# Side-chain changes in a minibinder against a Paenibacillus molybdenum metabolism regulator

The target was a molybdenum metabolism regulator from Paenibacillus, or possibly one domain of it: MTSNLFWELINDSKQYGAEQAEWLTKELTMRTSEEIIHFEAEFKHKMEQSYTSSLWGAAYVLMGGCSDDGFDYFRGWLISRGEEVFNAVLRNPEFLAEYLSEDYLEEDEFAPQMEEMLYVASSAYTYQRTGSFEYNDESDTEFSKELEAQGHTYEPIDMELDWKEEDLEERYPLLWDRFGEDPLT

The starting design was a 70-residue minibinder: NEEIEELIEEFFEDVRKLRKRLKKRMRRKIEFDFPFTRRSVFFIIKKFRMLFLRLVRRFFRKLKKILKKQ

A model of the two together, with the target as the first chain:
């Protein structure tokens, strides 16, 4: 699956709102296992691309703190918003202050975290193997081995934060004005 | 105190809206014809708890401001 086809599928999924991840999962069950693997590979590449100190600081302001898991879920949500939003936020995280307008937040009540995005491909793979979307340890192990066999390996990325909590108001003034005293989470 | 009473009314209205959103989300999941899984149920519950806790934090932050003015 090319990066263009990946983003086309993400863009098509946006219309489904809170059921976006379910729709994506269902769509992937109609694809070959190789296509499902390539979707996960593209997703992981975007997760790596967005794994930055700058974006973590912005997520921290948005959510009133941000654990490793919280940052994973935030990046899953960010990918779900499509290529243009993803790239705009990577270029300048303060774009989120404009993007997350009050009108938008009334529509997307679960922003800015979408844990479900992390399991879309593996759930589809499990369904093809077992006939069920329920978690299956053997299926997940096989899925990971298939990713590795096709050259898609995840290596831990060393990252040191270049900010401290007390720096965030000055570093992200637009986000802080909206969320510093009233975070989303 | 009028300020505190208004804050309490605001909180209860926000909780009512949140409950309405959860009910709508569950109904849509049934209508979407997508099978429930333990994971999908847990995601919905987790998001509801997160949203509710935000309302609670917001309530106490505003209450603290009112009490400090007095």
């Amino acid at each position: 699956m090319t990066s263009n086809l990946f983003w086309e599928l993400i863009n098509d999924s946006k219309q489904y709102g809170a059921e976006q991840a379910e729709w994506l999962t269902k769509e992937l069950t109609m694809r070959t296992s190789e296509e499902i693997i390539h979707f996960e590979a593209e997703f992981k590449h975007k997760m790596e691309q967005s794994y930055t100190s700058s974006l973590w600081g912005a997520a921290y302001v948005l959510m009133g703190g941000c654990s490793d898991d919280g940052f994973d879920y935030f990046r899953g949500w960010l990918i779900s918003r499509g290529e243009e939003v993803f790239n705009a936020v990577l270029r300048n995280p303060e774009f989120l202050a404009e993007y997350l307008s009050e009108d938008y937040l009334e529509e997307d009540e679960f922003a800015p975290q979408m844990e479900e995005m992390l399991y879309v491909a593996s759930s589809a793979y499990t369904y093809q193997r077992t006939g069920s979307f329920e978690y299956n340890d053997e299926s997940d192990t096989e899925f990971s081995k298939e990713l590795e066999a096709q050259g898609h390996t995840y290596e831990p990325i060393d990252m040191e934060l270049d900010w401290k909590e007390e720096d965030l108001e000055e570093r992200y003034p637009l986000l802080w004005d909206r969320f510093g005293e009233d975070p989303l989470t | 105190n009028e300020e505190i009473e208004e804050l309490i009314e605001e909180f209860f209205e926000d909780v009512r809206k949140l409950r309405k959103r959860l009910k709508k989300r569950m109904r849509r999941k049934i209508e979407f014809d997508f099978p429930f899984t333990r994971r999908s149920v847990f995601f919905i519950i987790k998001k509801f708890r997160m949203l509710f806790l935000r309302l609670v934090r917001r309530f106490f932050r505003k209450l603290k401001k009112i009490l400090k003015k007095q």

The site on the target was largely acidic, with aromatic side chains among the charges. The binder's first helix lay against target Glu19, Glu22, Trp23 and Glu109, and its connecting loop met target Lys26, Phe133 and Glu134. Its second helix ran past target Tyr119, Glu116, Glu115 and Phe110 to the target's tail, Glu181 to Thr185. All structures and outcomes here are a model's predictions, plausible but untested by experiment.

1. The first step combined Phe32Leu, Pro35Phe, Phe43Arg and Lys46Arg. In the first helix and loop, binder Phe32 touched target Glu19 and Trp23, and binder Pro35 touched target Phe133. In the second helix, binder Phe43 lay against target Glu115, Glu116 and Tyr119, and binder Lys46 paired with Glu115. The set appeared to impair predicted binding. The variant could not be placed reliably, and no single change could be blamed.

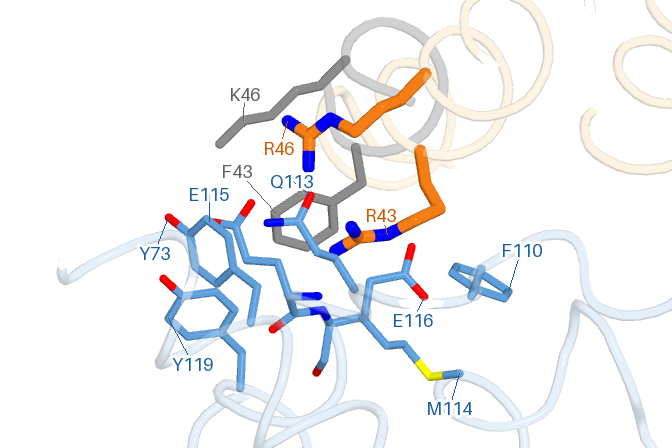
Phe43Arg and Lys46Arg, with old side chains in gray, new ones in orange, and target residues including Glu115, Glu116 and Tyr119 in blue. Dashes in these pictures mark polar contacts in a single prediction; the text follows the consensus of the predictions, so the two can differ.

2. Phe34Asn replaced a loop ring that rested on target Glu22, Thr25, Lys26 and Phe133. Introducing it lowered the predicted affinity. No dependable pose emerged, but a small polar amide probably could not replace the ring's nonpolar packing.

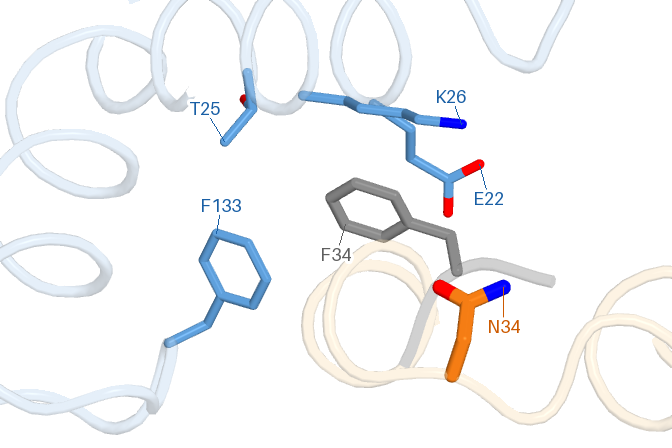
Phe34Asn beside target Glu22, Thr25, Lys26 and Phe133.

3. Arg61Pro altered a second-helix residue that hydrogen-bonded to the backbone of target Glu181 and formed a salt bridge with Asp182. It left the modelled hold far looser than that of the running best. The pose was uncertain. Proline lacks both the charge and a backbone amide hydrogen, so it may have disrupted the helix as well as these contacts.

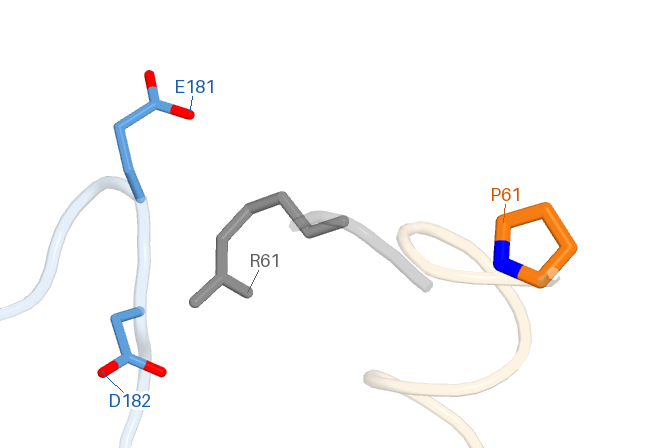
Arg61Pro, overlaid on the earlier pose, near target Glu181 and Asp182.

4. Phe43Leu changed the second-helix ring lying against target Glu115, Glu116 and Tyr119. Judged against the running best, the variant's predicted hold was firmer, and the change was carried forward. Leucine touched the same three residues, suggesting that a smaller nonpolar side chain fitted this patch more comfortably.

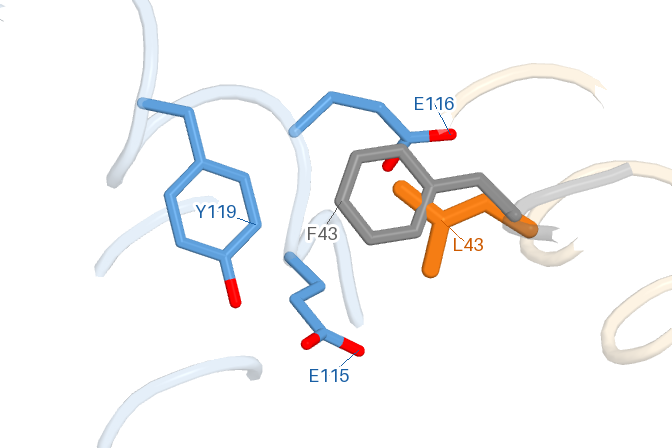
Phe43Leu against target Glu115, Glu116 and Tyr119.

5. Lys29Leu and Phe32Leu in the first helix accompanied Phe48Tyr and Arg58Lys in the second. Binder Lys29 and Arg58 paired with target Glu22 and Asp182, respectively. Binder Phe32 touched target Tyr16, Glu19, Glu22 and Trp23, while binder Phe48 had no steady partner. The combination appeared to improve predicted binding and was kept. Binder Leu29 lay against target Glu19 and Glu22, binder Leu32 touched only Glu19, and the other two made no lasting contact. New salt bridges joined binder Arg25 to target Glu116 and binder Asp33 to target Lys26. Repacking near the loop may have helped, although no change was isolated.

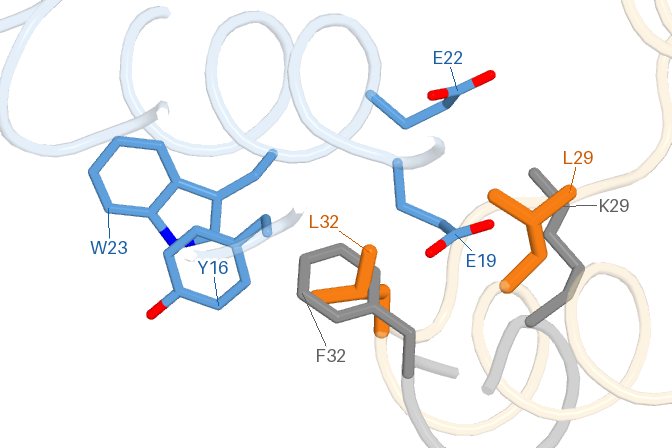
Phe32Leu and Lys29Leu near target Tyr16, Glu19, Glu22 and Trp23.

6. Arg25Tyr, Arg38Tyr, Met50His and Arg54Asn spanned both helices and the loop. Binder Arg25 formed salt bridges with target Glu19, Glu22 and Glu116, and binder Arg38 contacted target Glu134. Binder Met50 grazed target Gln113 and Thr185, while binder Arg54 bonded to the target backbone at Glu109 and Leu184. Introducing the four lowered the computed affinity. The pose shifted, with binder Tyr25 hydrogen-bonding to target Glu22 and Glu116, and binder His50 to target Gln113. These bonds perhaps failed to repay the loss of three positive charges against an acidic surface.

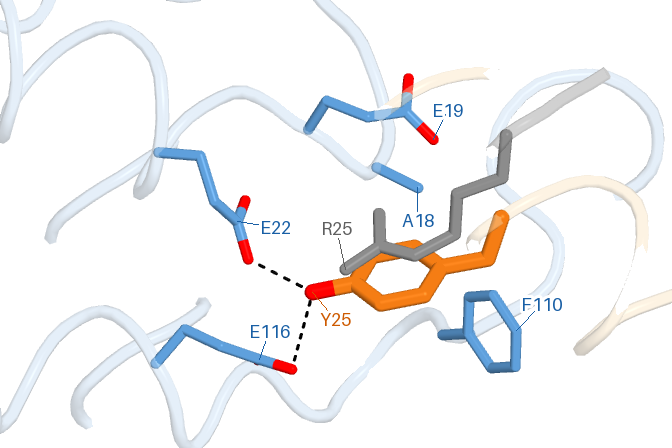
Arg25Tyr among target Ala18, Glu19, Glu22, Phe110 and Glu116.

7. Thr37Ser and Arg38Lys changed the loop, where the threonine touched target Phe133 and both residues touched target Glu134. The pair left the predicted hold looser. Both new residues kept those partners, so the local contacts did not explain the result, although binder Phe34 lost touch with target Thr25.

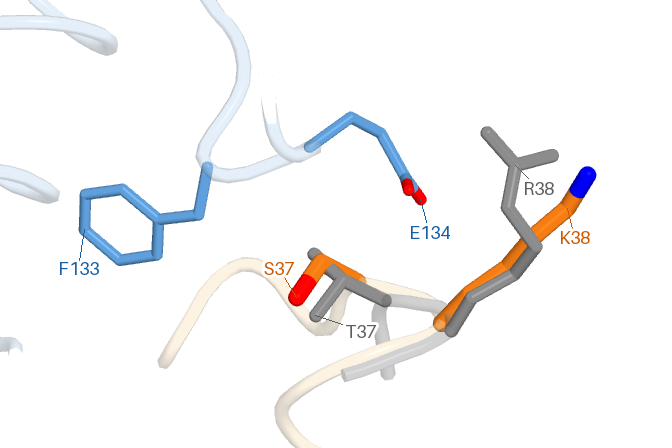
Thr37Ser and Arg38Lys beside target Phe133 and Glu134.

8. Arg21Lys and Arg54Tyr changed one residue in each helix. Binder Arg21 paired with target Glu109, and binder Arg54 bonded to the target backbone at Glu109 and Leu184. Against the running best, the modelled hold was firmer, and both changes were retained. Binder Lys21 kept the salt bridge and added a hydrogen bond to the backbone of target Glu106. Binder Tyr54 rested on target Leu184 and Thr185, where a broad ring may suit the tail. Either change could have supplied the gain.

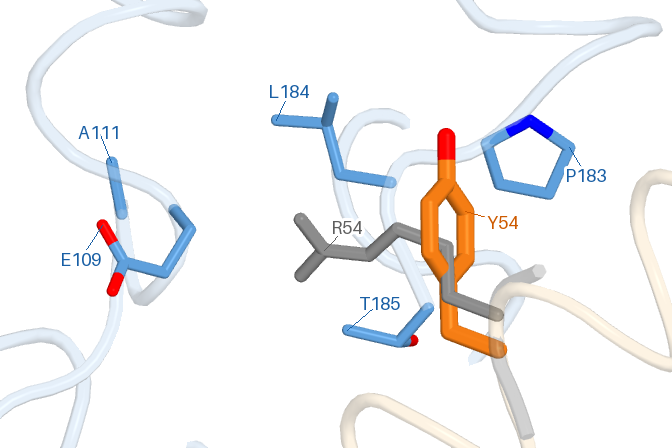
Arg54Tyr near target Glu109, Leu184 and Thr185.

9. Arg38Lys was next made alone. This loop arginine met target Glu134 through packing, a salt bridge and a hydrogen bond from its own backbone. The change appeared to have essentially no effect on predicted binding and was not adopted. Lysine kept all but the salt bridge, which therefore seemed dispensable. This pointed to Thr37Ser as the liability in step 7, though the background differed.

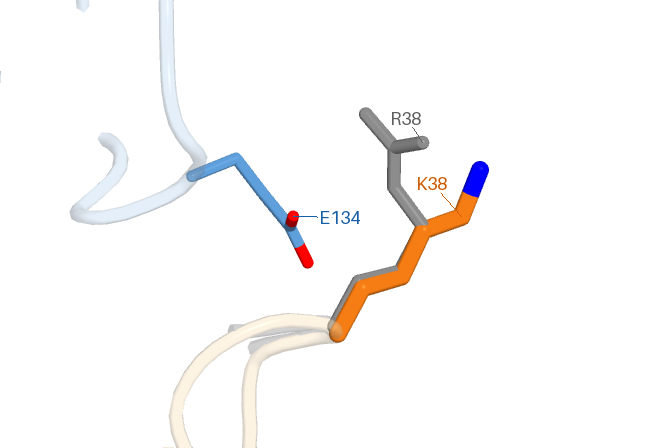
Arg38Lys beside target Glu134.

10. Leu29Asn and Tyr54Arg replaced a first-helix leucine touching target Glu19 and Glu22 and a second-helix tyrosine touching target Leu184 and Thr185. Introducing them sharply lowered the expected affinity. Binder Asn29 scarcely reached the glutamates, while binder Arg54 recovered its bonds to the target backbone without the ring's packing. Reduced packing at both positions was a plausible cause.

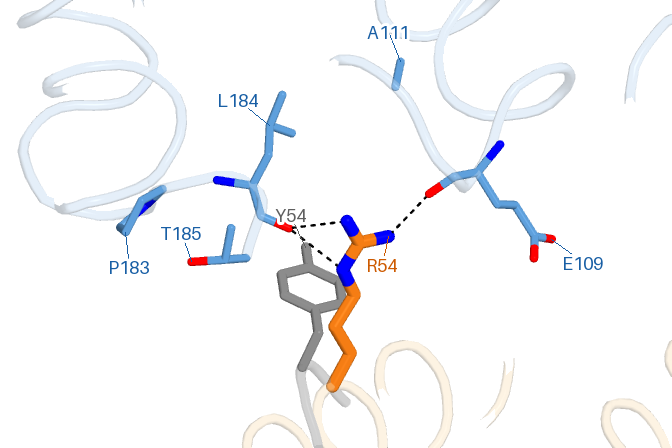
Tyr54Arg near target Glu109, Leu184 and Thr185.

11. Phe34Leu changed the loop ring resting on target Glu22, Thr25, Lys26 and Phe133. It left the computed hold tighter and entered the running best. Leucine contacted target Glu19, Glu22, Trp23 and Lys26, while binder Pro35 gained contacts with target Glu22, Thr25 and Lys26. Unlike asparagine, leucine remained nonpolar, and its smaller bulk relative to phenylalanine probably let the loop settle closer.

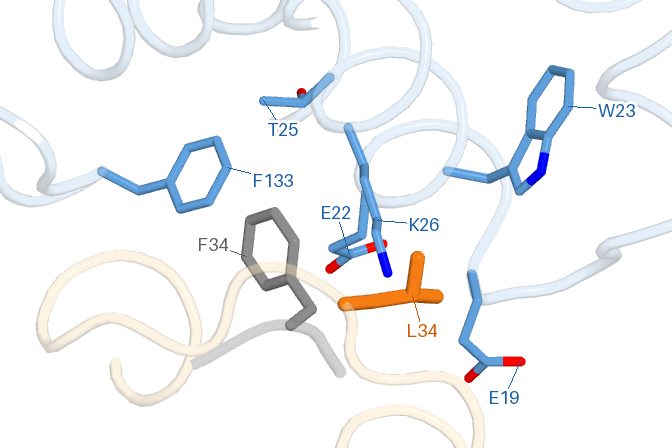
Phe34Leu among target Glu19, Glu22, Trp23, Thr25, Lys26 and Phe133.

12. Leu51Lys altered a second-helix residue lying against target Glu109 and Phe110. Compared with the running best, the variant's predicted hold was looser. Lysine kept both contacts and added a hydrogen bond to the backbone of Glu109, but partly burying a charge beside the aromatic ring may have cost more than that bond returned.

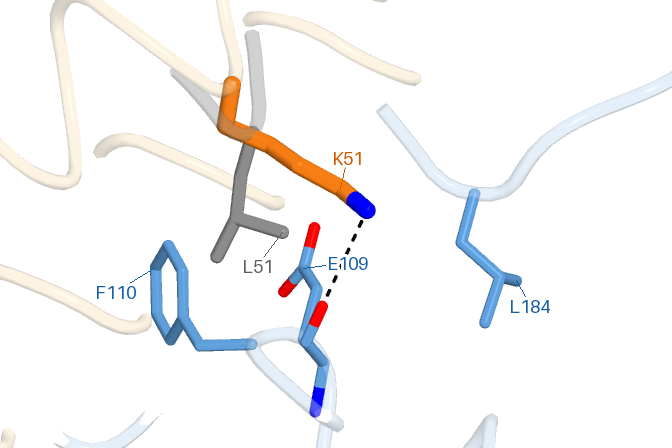
Leu51Lys near target Glu109, Phe110 and Leu184.

13. Asp33Gly replaced a loop residue that engaged target Lys26 through a salt bridge and a backbone hydrogen bond. It appeared to impair modelled binding. Only the backbone bond survived, and the lost charge pair, perhaps with added loop flexibility, was the likely reason.

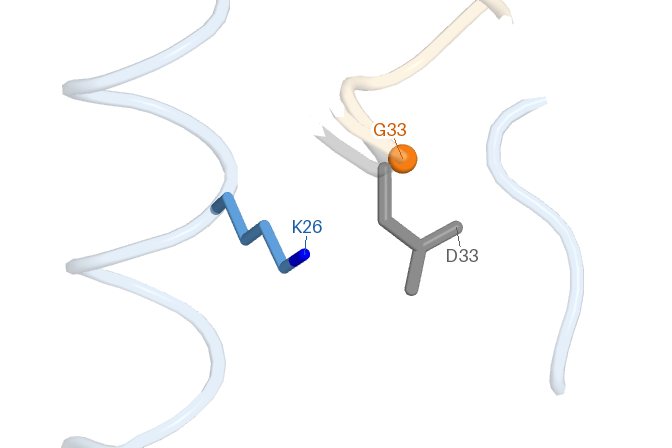
Asp33Gly beside target Lys26.

14. Lys21Ala, Leu32Ile, Leu34Pro and Arg39Leu came together. In the first helix, binder Lys21 paired with target Glu109, and binder Leu32 grazed target Tyr16 and Lys26. Binder Leu34 occupied the patch around target Trp23, while second-helix Arg39 touched target Tyr119 and hydrogen-bonded to Ser123. Introducing the set greatly lowered the predicted affinity. No reliable pose was found. Lost charges or a loop distorted by proline could have contributed.

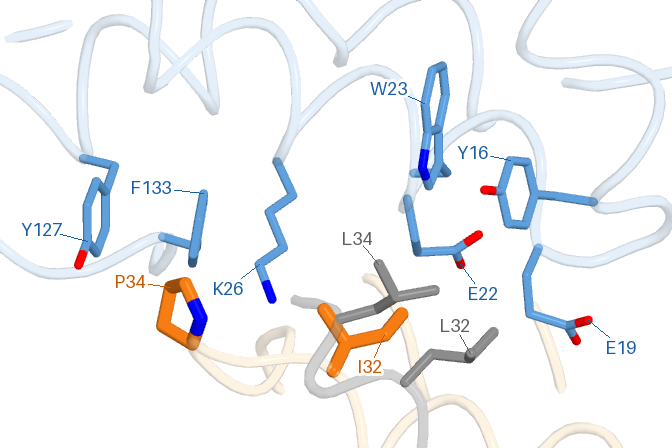
Leu34Pro and Leu32Ile, overlaid on the earlier pose, near target Tyr16, Glu22, Trp23 and Lys26.

15. Arg27Glu reversed the charge of a first-helix residue with no lasting target contact. It left the predicted hold about as it was and was not kept. Glutamate likewise found no partner, which probably explained the tolerance, although a few contacts elsewhere lapsed.

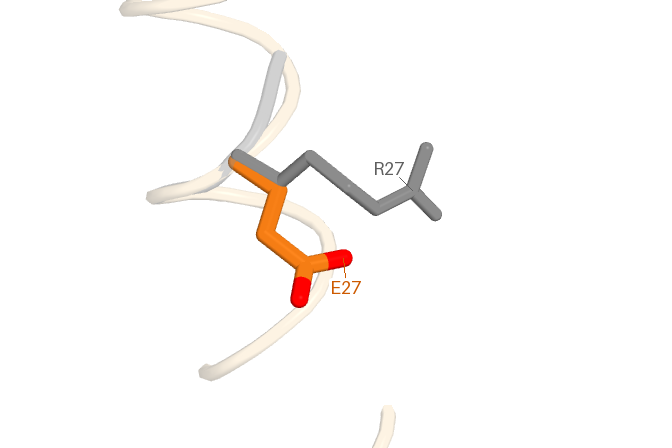
Arg27Glu, with no target residue near enough to be drawn.

16. Leu32Asp and Thr37His changed a first-helix leucine that brushed target Tyr16 and Lys26 and a loop threonine resting on target Phe133 and Glu134. Judged against the running best, the modelled hold was far looser. The variant could not be positioned with confidence. Nearby target glutamates may have repelled the aspartate, or histidine may have crowded the loop.

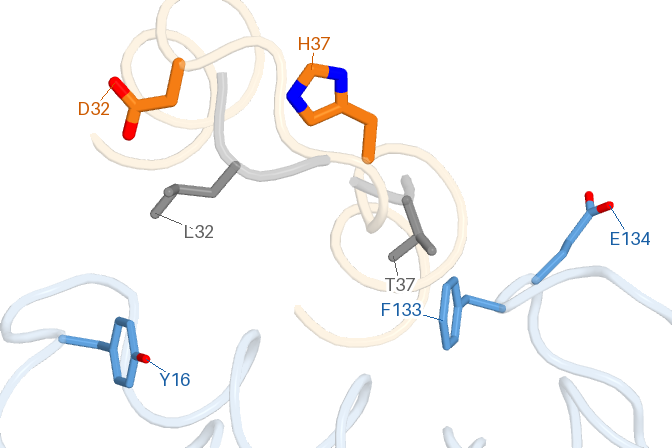
Thr37His and Leu32Asp near target Tyr16, Phe133 and Glu134.

The best design overall came from step 11 and carried Arg21Lys, Lys29Leu, Phe32Leu, Phe34Leu, Phe43Leu, Phe48Tyr, Arg54Tyr and Arg58Lys. Its interface was modelled with confidence, and it was predicted to bind far better than the starting design.

Its sequence was: NEEIEELIEEFFEDVRKLRKKLKKRMRRLIELDLPFTRRSVFLIIKKYRMLFLYLVRKFFRKLKKILKKQ

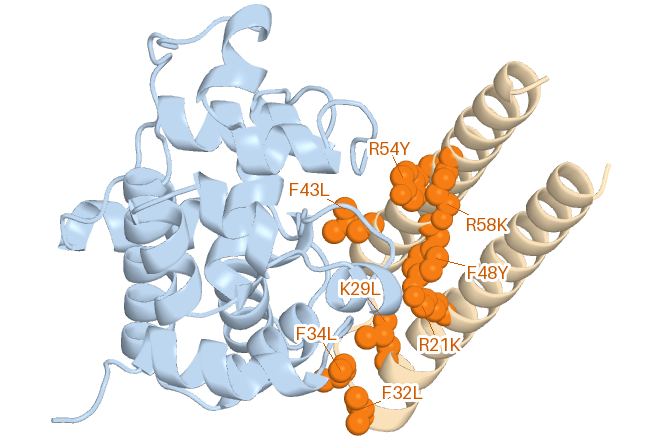
The final complex, with the target in pale blue, the binder in pale orange, and side chains that differ from the start as orange spheres.

The predictions favored a binder with compact nonpolar contacts set among positive charges. The clearest preferences, each tested alone, were leucine at binder position 34 by target Trp23, at 43 by target Tyr119 and at 51 by target Phe110, together with aspartate at 33 opposite target Lys26. Binder Leu29, Thr37 and Tyr54 had support only from combined changes. Around these, binder Lys21, Arg25, Arg28, Lys46, Lys47 and Arg61 supplied salt bridges to the target's acidic residues.

The predictions disfavored asparagine at binder position 34, lysine at 51, glycine at 33 and proline at 61. Less directly, they argued against removing several of the binder's positive charges from the interface at once, and against pairing an acid at 32 with a bulkier residue at 37.